The binder, an antibody Fv, covers a patch of helices and connecting loops on a transcriptional regulator from Beggiatoa. This surface is rich in arginine and lysine, with nonpolar side chains and exposed loop backbone between the charges. The target sequence may represent a single domain of the protein.

Target: MDKTTILEQLRDSFGTIEEAAKHFRTSRVLLYQSIDGKGARAVRVALAKHFKVYPSDIWQDGTFTRVIDDYEMTEKMQ

Starting design: VH: EVQLVESGGGLVQPGGSLRLSCATSGYTFSNDYIHWMRQAPGKGLEWVAGIDLDTGSTSHNQRFMDRFTISVDKSTSTAYMQMNSLRAEDTAVYYCARLTFSLTGDGLELEFVWGQGTLVTVSS VL: DIQMTQSPSSLSASVGDRVTITCRASQDIYNSLNWYQQKPGKAPKLLIYYANRLASGVPSRFSGSGSGTDYTLTISSLQPEDFATYYCQQMDSYPFTFGQGTKVEIK

The predicted pose of the binder on its target:
């Protein structure tokens, strides 16, 4: 999933990137950095949860593996 | 328990250099930024630079041009700020601070913990 | 750069008073505003993030409000430990600029 697709889907969900940043309780600049595959993993995990996909489905730069995806995306277990 | 300890401050002559260190503990790098701020004696706060601890991506206040650069050493959990071509107006207490995002059910929560600061004095 | 203007620059108040401090941005910052408390010789401490979210461990007498360019920090009943300097900071865009500060003094 490329940056243009992420931005389009956020606009579809929230109307504007400003409203997406408000929803996630972050700033515009930090949200853009996360969309670029930079920034804190927690912000990128929040994006993936919103899209109902694994982080490795969005960013294929080696930051996320399927093992890390399972760990970060696991809700209450055990 | 997050702890940040700045070090490396001191007295330096104009044109000199210093490297500040920010030793951190009690967190994972994947959720954190380190930001550097400064406060001249009796003055307000100014943001200097920030670094994404996961990727090493940096941002800088253009007011300082390229005189101040930041980096991180993940193996020692330490961030650095290299200060070159120092001027009298750079005299300040320099703080590092850790910005941490935590994911909750409906969004992110934020912590922003500051170290104690280290004094840099630039004087002949 | 986004300029942040605080008012007042200083105020005197008594224990128990309701105190309000305002912060105005030179452009919309989309609620990306922090409030800090700083006591002499100490590092700043985060009070409020994202305009109105109370930071962990901060007493509920502190609250934040506002949107767009105009934001307010309120202390509902001033306590002796609240005499300090307060700063706002925007985090919408680089550089992350601060207001010039508001000193709250005991009357």
């Amino acid at each position: 999933m490329d940056k243009t697709t992420i931005l389009e889907q956020l606009r579809d969900s929230f109307g504007t990137i400003e409203e997406a940043a408000k929803h996630f309780r972050t700033s515009r600049v930090l949200l853009y950095q996360s969309i670029d595959g930079k920034g804190a993993r927690a912000v990128r995990v929040a994006l993936a949860k919103h899209f109902k996909v694994y982080p490795s489905d969005i960013w294929q730069d080696g930051t996320f593996t399927r093992v890390i995806d399972d760990y970060e995306m696991t809700e209450k277990m055990q | 328990e997050v702890q940040l300890v700045e070090s490396g401050g001191g007295l330096v002559q104009p044109g000199g250099s210093l490297r500040l260190s920010c030793a951190t503990s009690g967190y994972t790098f994947s959720n954190d930024y380190i930001h550097w701020m400064r406060q001249a004696p009796g003055k307000g706060l100014e943001w200097v630079a920030g670094i994404d601890l996961d990727t090493g991506s940096t941002s800088h206040n253009q007011r300082f041009m390229d005189r101040f650069t930041i980096s991180v050493d993940k193996s020692t959990s330490t961030a650095y700020m290299q200060m070159n071509s120092l001027r009298a107006e750079d005299t300040a207490v320099y703080y590092c601070a850790r910005l941490t995002f935590s994911l909750t059910g409906d969004g992110l929560e934020l912590e922003f913990v500051w170290g104690q600061g280290t004094l840099v004095t630039v004087s002949s | 750069d986004i300029q942040m203007t605080q008012s007042p620059s200083s105020l005197s108040a008594s224990v128990g008073d309701r105190v309000t401090i305002t912060c105005r941005a030179s452009q919309d910052i989309y609620n990306s505003l922090n409030w800090y408390q700083q006591k002499p010789g100490k590092a700043p401490k985060l009070l409020i993030y994202y305009a109105n979210r109370l930071a962990s461990g901060v007493p509920s007498r502190f609250s934040g409000s506002g949107s767009g360019t105009d934001y307010t920090l309120t202390i509902s009943s001033l306590q002796p430990e609240d005499f300090a300097t307060y700063y706002c900071q925007q985090m919408d865009s680089y550089p992350f600029t601060f207001g010039q500060g508001t000193k709250v003094e005991i009357k």

All structures and effects on binding here are computed, so they are plausible guesses rather than measurements. Numbering runs sequentially along each chain and follows no antibody convention.

At the start, heavy-chain CDR-H1 and CDR-H2 meet the target from Lys38 to Arg44, while CDR-H3 lies across a largely nonpolar area that includes target Phe24, Leu30 and Val43. The light chain covers target residues between Glu18 and Gln33. Each candidate is made from the incumbent, the best design so far, and compared with it.

## Candidate 1

Modelled with the target, the variant carrying heavy-chain Leu103→Glu and Gly107→Arg is seemingly a stronger binder. In CDR-H3, Leu103 lies against target Val45, Ala46 and Lys49. Glutamate gives up Ala46 but adds a salt bridge to Lys49, despite sitting near target Glu72. Gly107 only grazes target Arg25, whereas arginine rests against target His23 and the like-charged Arg25 and hydrogen-bonds to the His23 backbone.

Heavy-chain Asp106 also gains contacts with target His23 and Lys49, while light-chain Tyr94 loses its packing against target Gln33. The new polar bonds may outweigh the repulsions, though neither replacement can be credited alone. Both carry forward.

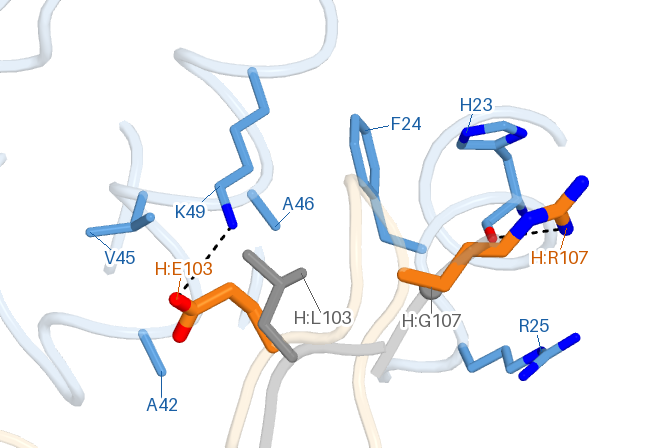
Heavy-chain Leu103→Glu and Gly107→Arg near target His23, Arg25 and Lys49, with old side chains gray, new ones orange and target residues blue. Only one of the repeated predictions is pictured each time, with dashes for its possible hydrogen bonds; the discussion ignores those that don't recur across predictions.

## Candidate 2

With heavy-chain Asp52→Lys and light-chain Phe96→Tyr, the design behaves in prediction as a severely compromised binder. Asp52 in CDR-H2 hydrogen-bonds to the backbone of target Gly39, and Phe96 in CDR-L3 touches target Val29. The variant cannot be placed reliably, so its contacts are unknown. Lysine may be unwelcome beside this basic stretch, but the tyrosine could also contribute. The incumbent stays.

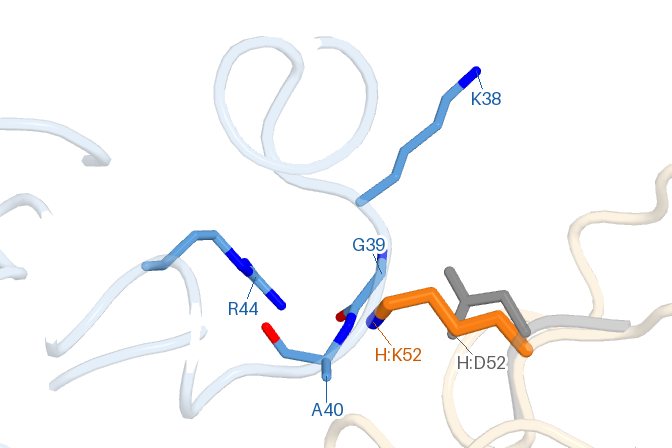
Heavy-chain Asp52→Lys, overlaid on the earlier pose, near target Lys38, Gly39 and Arg44.

## Candidate 3

The next entry is light-chain Tyr30→Gln. Predicted affinity: much worse. The CDR-L1 tyrosine rests against target Glu18 and Arg28. Glutamine keeps both and adds target Lys22, while light-chain Tyr50 loses touch with target Thr26. These small changes do not explain so large a drop. The replacement is discarded.

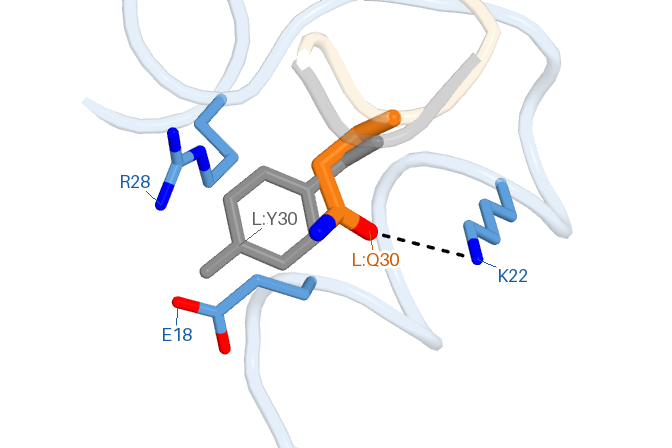
Light-chain Tyr30→Gln beside target Glu18, Lys22 and Arg28.

## Candidate 4

The variant with heavy-chain Asp106→Tyr and Arg107→Tyr is expected to bind far more weakly than the incumbent. Asp106 hydrogen-bonds to target His23 and His50, and Arg107 to the His23 backbone. No dependable arrangement emerges for the tyrosines. Two bulky rings probably disrupt this polar part of CDR-H3, and neither is kept.

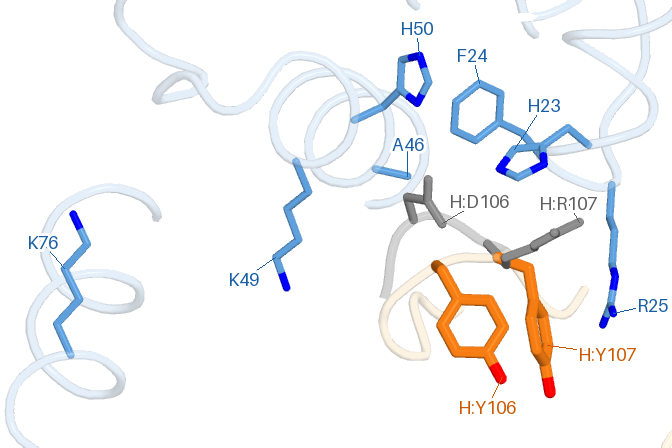
Heavy-chain Asp106→Tyr and Arg107→Tyr with target His23, Arg25, Lys49 and His50.

## Candidate 5

When it comes to heavy-chain Phe101→Met, predicted binding gets better. Both side chains reach from CDR-H3 to the same nonpolar cluster of target Leu30, Ala40 and Val43, so the contacts alone do not explain the gain. Flexible methionine may fit there more comfortably than a rigid ring. Met101 joins the incumbent.

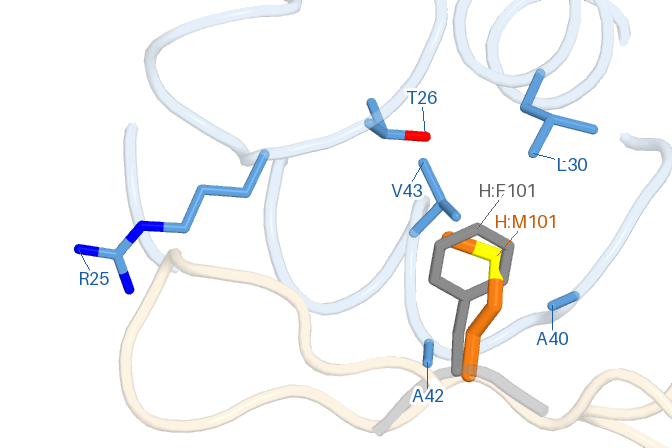
Heavy-chain Phe101→Met among target Leu30, Ala40 and Val43.

## Candidate 6

The modelled variant with heavy-chain Ser102→Ile and light-chain Asp92→Leu appears to be a much weaker binder. Ser102 in CDR-H3 only brushes target Ala42, but Asp92 in CDR-L3 forms a salt bridge with target Arg28. The new complex is too uncertain to read. Leucine cannot supply that bridge, which is a plausible cause, though the isoleucine is not tested alone. Both are dropped.

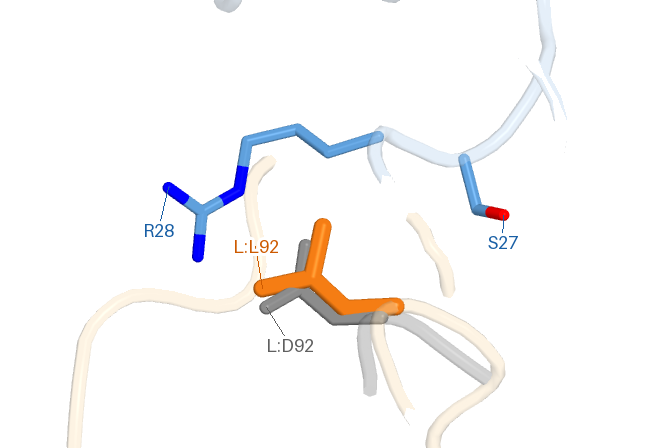
Light-chain Asp92→Leu, superimposed on the earlier pose, beside target Ser27 and Arg28.

## Candidate 7

Heavy-chain Ser30→Gly and Ser57→Asp give a binder computed to be roughly equivalent to the incumbent. In CDR-H1, glycine keeps the backbone hydrogen bond to target Arg41 but loses serine's packing there. Position 57 in CDR-H2 hardly reaches target Lys38 with either side chain. Heavy-chain Asp52 loses its hold on target Gly39, and heavy-chain Asp54 its bridge to target Arg44, at surprisingly little apparent cost. The incumbent is unchanged.

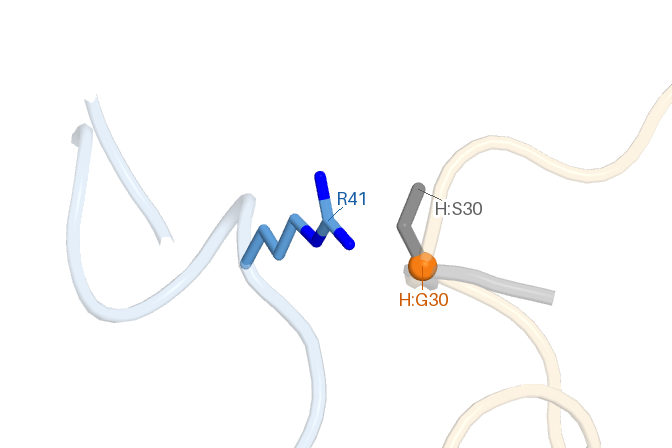
Heavy-chain Ser30→Gly next to target Arg41.

## Candidate 8

This entry is heavy-chain Asn31→Arg. Computed affinity: sharply reduced. Asn31 in CDR-H1 hydrogen-bonds to the backbone of target Arg41 and Ala42. Arginine loses both bonds and ends up near the positive charge of target Lys76. The site seems to suit a short polar side chain, and Asn31 stays.

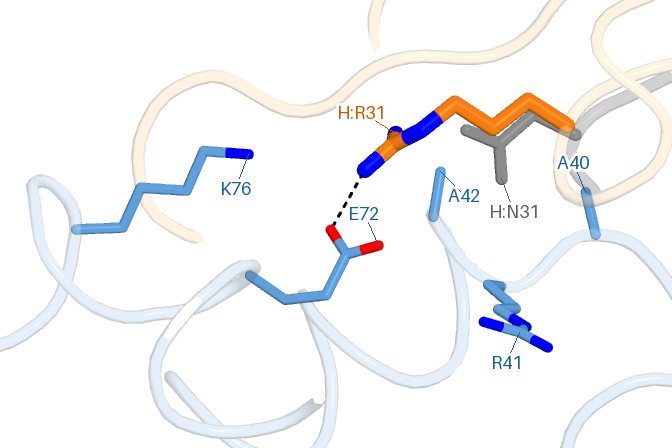
Heavy-chain Asn31→Arg with target Arg41, Ala42 and Lys76.

## Candidate 9

Combining heavy-chain Asp54→Glu with light-chain Tyr50→Ala is predicted to give far weaker binding than the incumbent. Asp54 in CDR-H2 forms salt bridges with target Arg41 and Arg44, and Tyr50 in CDR-L2 lies against target Lys22 and Arg25. The binder shifts position, and neither new residue holds a consistent contact. Either the longer acid or the missing ring could be responsible. Neither carries forward.

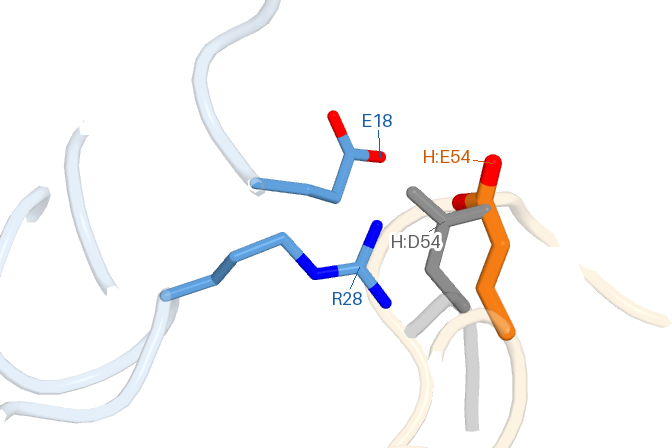
Heavy-chain Asp54→Glu, with the old binder overlaid on the new pose and target Glu18 and Arg28 drawn.

## Candidate 10

With heavy-chain Arg107→Val, modelled binding gets much worse. Valine still touches target Arg25 and removes the like-charge pairing, but it loses the packing and backbone hydrogen bond at target His23. Reaching His23 appears to be worth more than relieving that repulsion. Arg107 is retained.

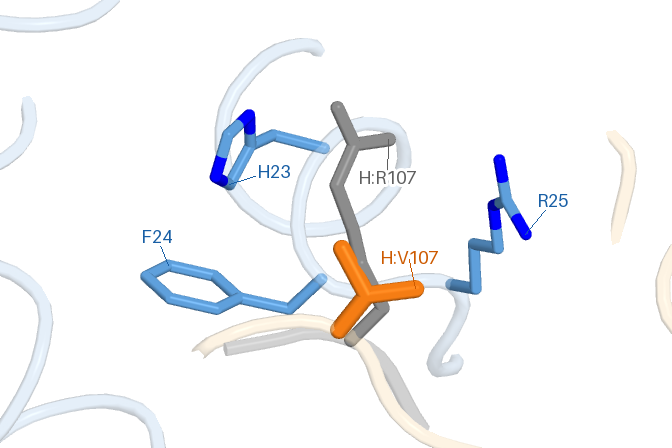
Heavy-chain Arg107→Val beside target His23, Phe24 and Arg25.

## Candidate 11

Modelled in complex, the heavy-chain Tyr33→Asp and Ser57→Glu variant looks like a far weaker binder. Tyr33 in CDR-H1 covers target Leu30, Gly39 and Ala40 and hydrogen-bonds to the Ala40 backbone, while Ser57 only skims target Lys38. The variant has no trustworthy placement. Losing the ring is the likelier cause, since position 57 accepts an acid in candidate 7. The incumbent stands.

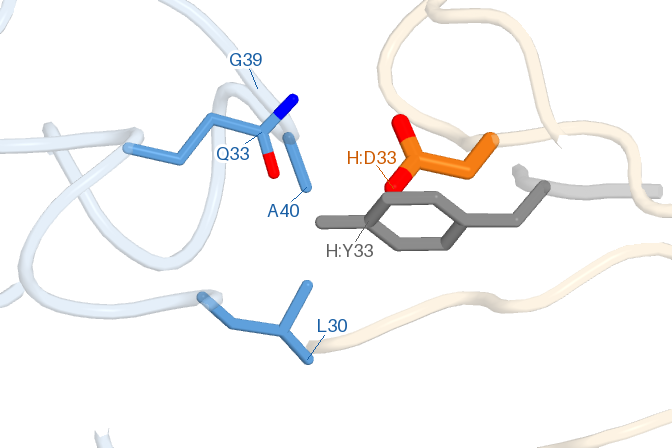
Heavy-chain Tyr33→Asp with target Leu30, Gly39 and Ala40.

## Candidate 12

The variant bearing heavy-chain Asp52→Asn and Glu103→Arg behaves as a badly compromised binder in prediction. Asp52 engages the backbone of target Gly39, and Glu103 pairs with target Lys49. Where the new side chains sit is unresolved. Removing two acids and putting a positive charge near Lys49 probably suits this basic surface poorly. Both replacements are set aside.

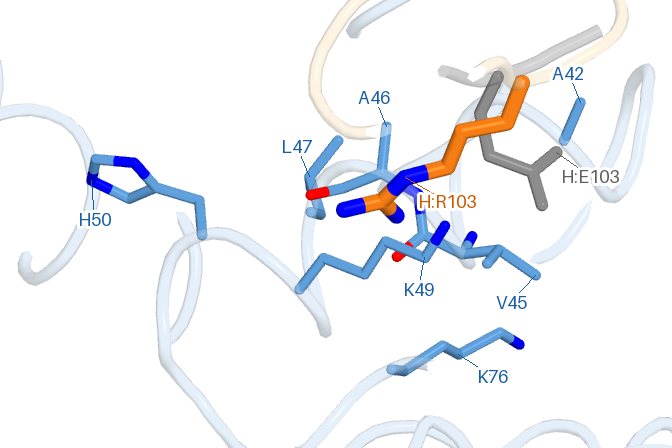
Heavy-chain Glu103→Arg, laid over the earlier pose, near target Val45, Lys49 and His50.

## Candidate 13

The entry here is heavy-chain Asp54→Tyr with light-chain Arg53→Asp. Predicted affinity: greatly worsened. Tyr54 touches target Thr63 and gives up the salt bridges to target Arg41 and Arg44. In CDR-L2, Asp53 turns a like-charge encounter with target Arg25 into a salt bridge, but heavy-chain Arg107 loses its grip on target His23. The new bridge apparently cannot offset these losses, and the incumbent holds.

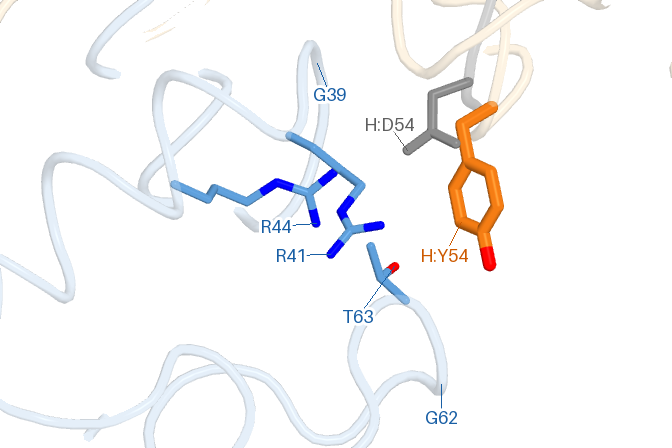
Heavy-chain Asp54→Tyr with target Arg41, Arg44 and Thr63.

## Candidate 14

The light-chain Tyr30→Val and Tyr50→Gln variant is expected to bind more strongly than the incumbent. Val30 keeps target Glu18 and Arg28 and adds Lys22. Gln50 keeps target Arg25 and trades Lys22 for Thr26. The backbone of light-chain Asp28 also gains a hydrogen bond to target Arg28.

Glutamine at position 30 touches the same residues as valine yet fares badly in candidate 3. A nonpolar side chain may be preferable there, or the change at position 50 may make the difference. Both replacements carry forward.

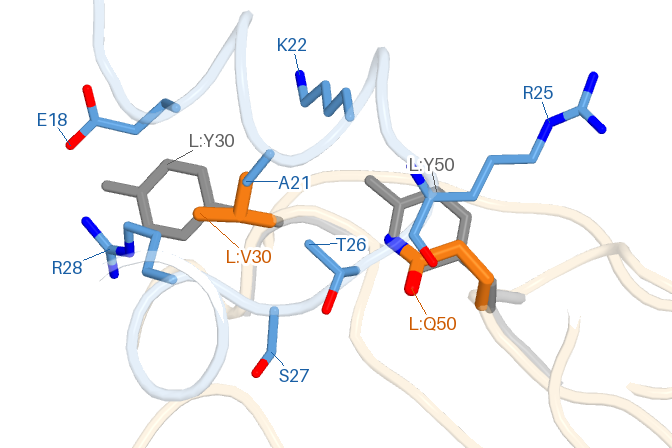
Light-chain Tyr30→Val and Tyr50→Gln with target Glu18, Lys22, Arg25, Thr26 and Arg28.

## Candidate 15

As for heavy-chain Tyr33→Arg and Asp54→Gly, computed binding falls steeply. Tyr33 lies over target Leu30, Gly39 and Ala40, and Asp54 pairs with target Arg41 and Arg44. No clear binding geometry is found for the variant. Losing both the ring and the acid while adding positive charge plausibly undermines the hold on this stretch. Neither is adopted.

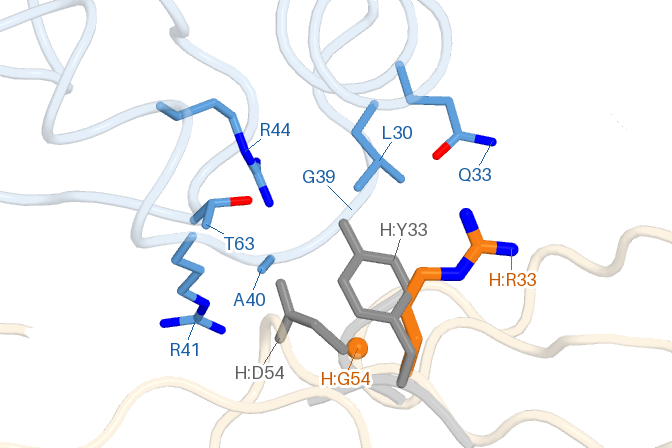
Heavy-chain Tyr33→Arg and Asp54→Gly, overlaid on the earlier pose, near target Leu30, Ala40, Arg41 and Arg44.

## Candidate 16

In the modelled complex, the heavy-chain Asp106→Ser variant is seemingly a much weaker binder. Serine preserves a hydrogen bond to target His23 and touches target Phe24, but loses aspartate's packing against target His23, Lys49 and His50. The hydrogen bond alone seems insufficient, and negative charge near Lys49 may matter. Asp106 remains.

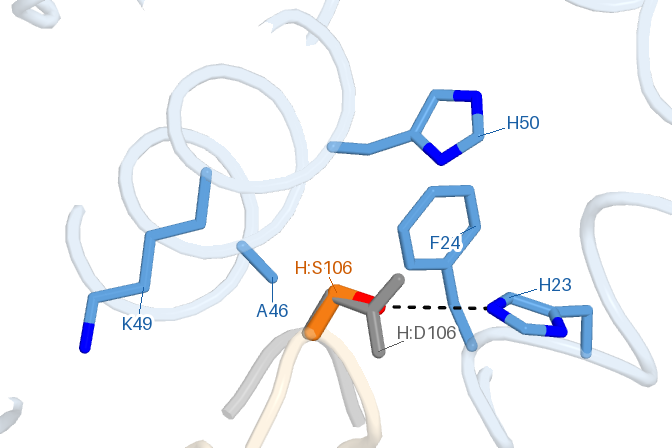
Heavy-chain Asp106→Ser among target His23, Phe24, Lys49 and His50.

## Candidate 17

Heavy-chain Gly105→Gln with light-chain Arg53→Glu yields a binder predicted to be heavily compromised. Gly105 sits just within reach of target Ala46 and Lys49, and Arg53 lies against target Arg25. The variant's placement is too doubtful to assign contacts. Glutamine may crowd the CDR-H3 loop, although both candidates with an acid at light-chain position 53 fare poorly, so the cause stays open. The incumbent is kept.

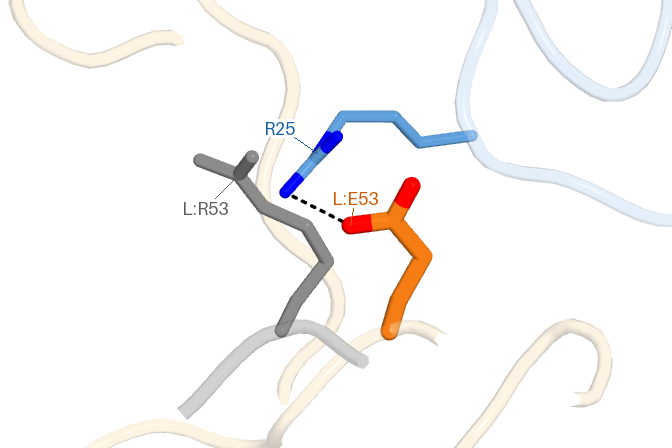
Light-chain Arg53→Glu beside target Arg25.

## Candidate 18

This entry pairs light-chain Ser93→Ala and Tyr94→His. Expected affinity: far lower. In CDR-L3, Ser93 scarcely meets target Val29, whereas Tyr94 rests on it and hydrogen-bonds to target Gln33. No reliable complex emerges. Histidine may be too short to serve both roles, though its effect is not isolated. Both are rejected.

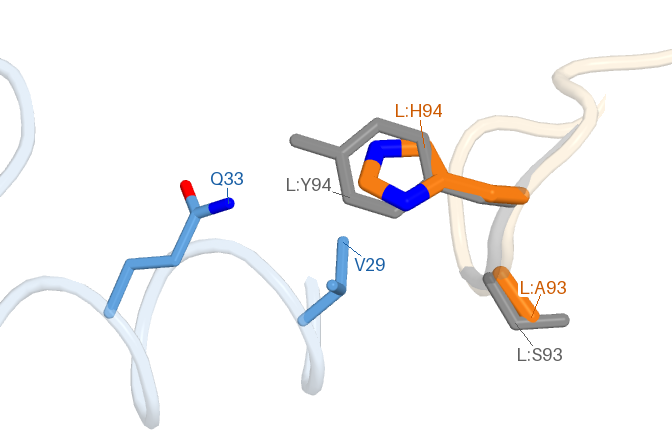
Light-chain Ser93→Ala and Tyr94→His, superimposed on the earlier pose, near target Val29 and Gln33.

## The resulting design

Candidate 14 is the overall best, with predicted binding far better than that of the starting design and a confidently modelled interface. It carries heavy-chain Phe101→Met, Leu103→Glu and Gly107→Arg, together with light-chain Tyr30→Val and Tyr50→Gln.

Final design: VH: EVQLVESGGGLVQPGGSLRLSCATSGYTFSNDYIHWMRQAPGKGLEWVAGIDLDTGSTSHNQRFMDRFTISVDKSTSTAYMQMNSLRAEDTAVYYCARLTMSETGDRLELEFVWGQGTLVTVSS VL: DIQMTQSPSSLSASVGDRVTITCRASQDIVNSLNWYQQKPGKAPKLLIYQANRLASGVPSRFSGSGSGTDYTLTISSLQPEDFATYYCQQMDSYPFTFGQGTKVEIK

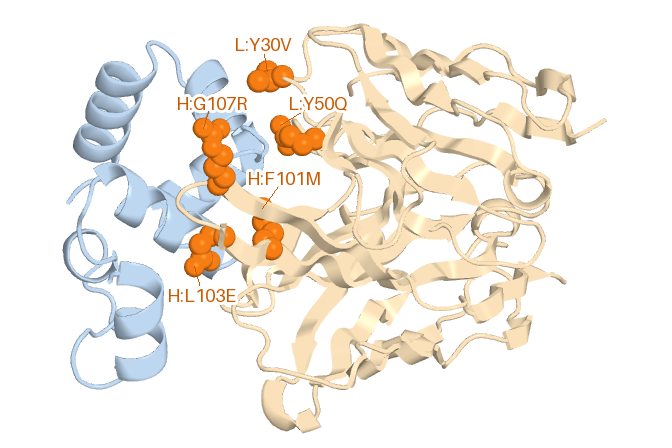
The whole final complex, with the target pale blue, the binder pale orange and side chains that differ from the start as orange spheres.

## What the target wants

The predictions favor acids placed against the target's basic residues: heavy-chain Asp54 at Arg41 and Arg44, heavy-chain Glu103 and Asp106 around Lys49, and light-chain Asp92 at Arg28. They also favor side chains that hydrogen-bond to exposed target backbone, notably short heavy-chain Asn31 at Arg41 and Ala42 and long heavy-chain Arg107 at His23. Single replacements support Asn31, Asp106 and Arg107, while the case for the others rests on paired changes.

Between the charges, the favored design sets flexible, nonpolar heavy-chain Met101 against target Leu30, Ala40 and Val43. It keeps tyrosines that both pack and hydrogen-bond at heavy-chain position 33 and light-chain position 94. At light-chain positions 30 and 50, valine and glutamine are favored as a pair over two tyrosines.

The predictions argue against removing the anchoring acids, adding positive charge at heavy-chain positions 31, 33, 52 or 103, or introducing glutamine alone at light-chain position 30. Charge matching is an incomplete guide, however. The best design keeps two arginines beside target Arg25, and every candidate that removes either is predicted to bind much more weakly.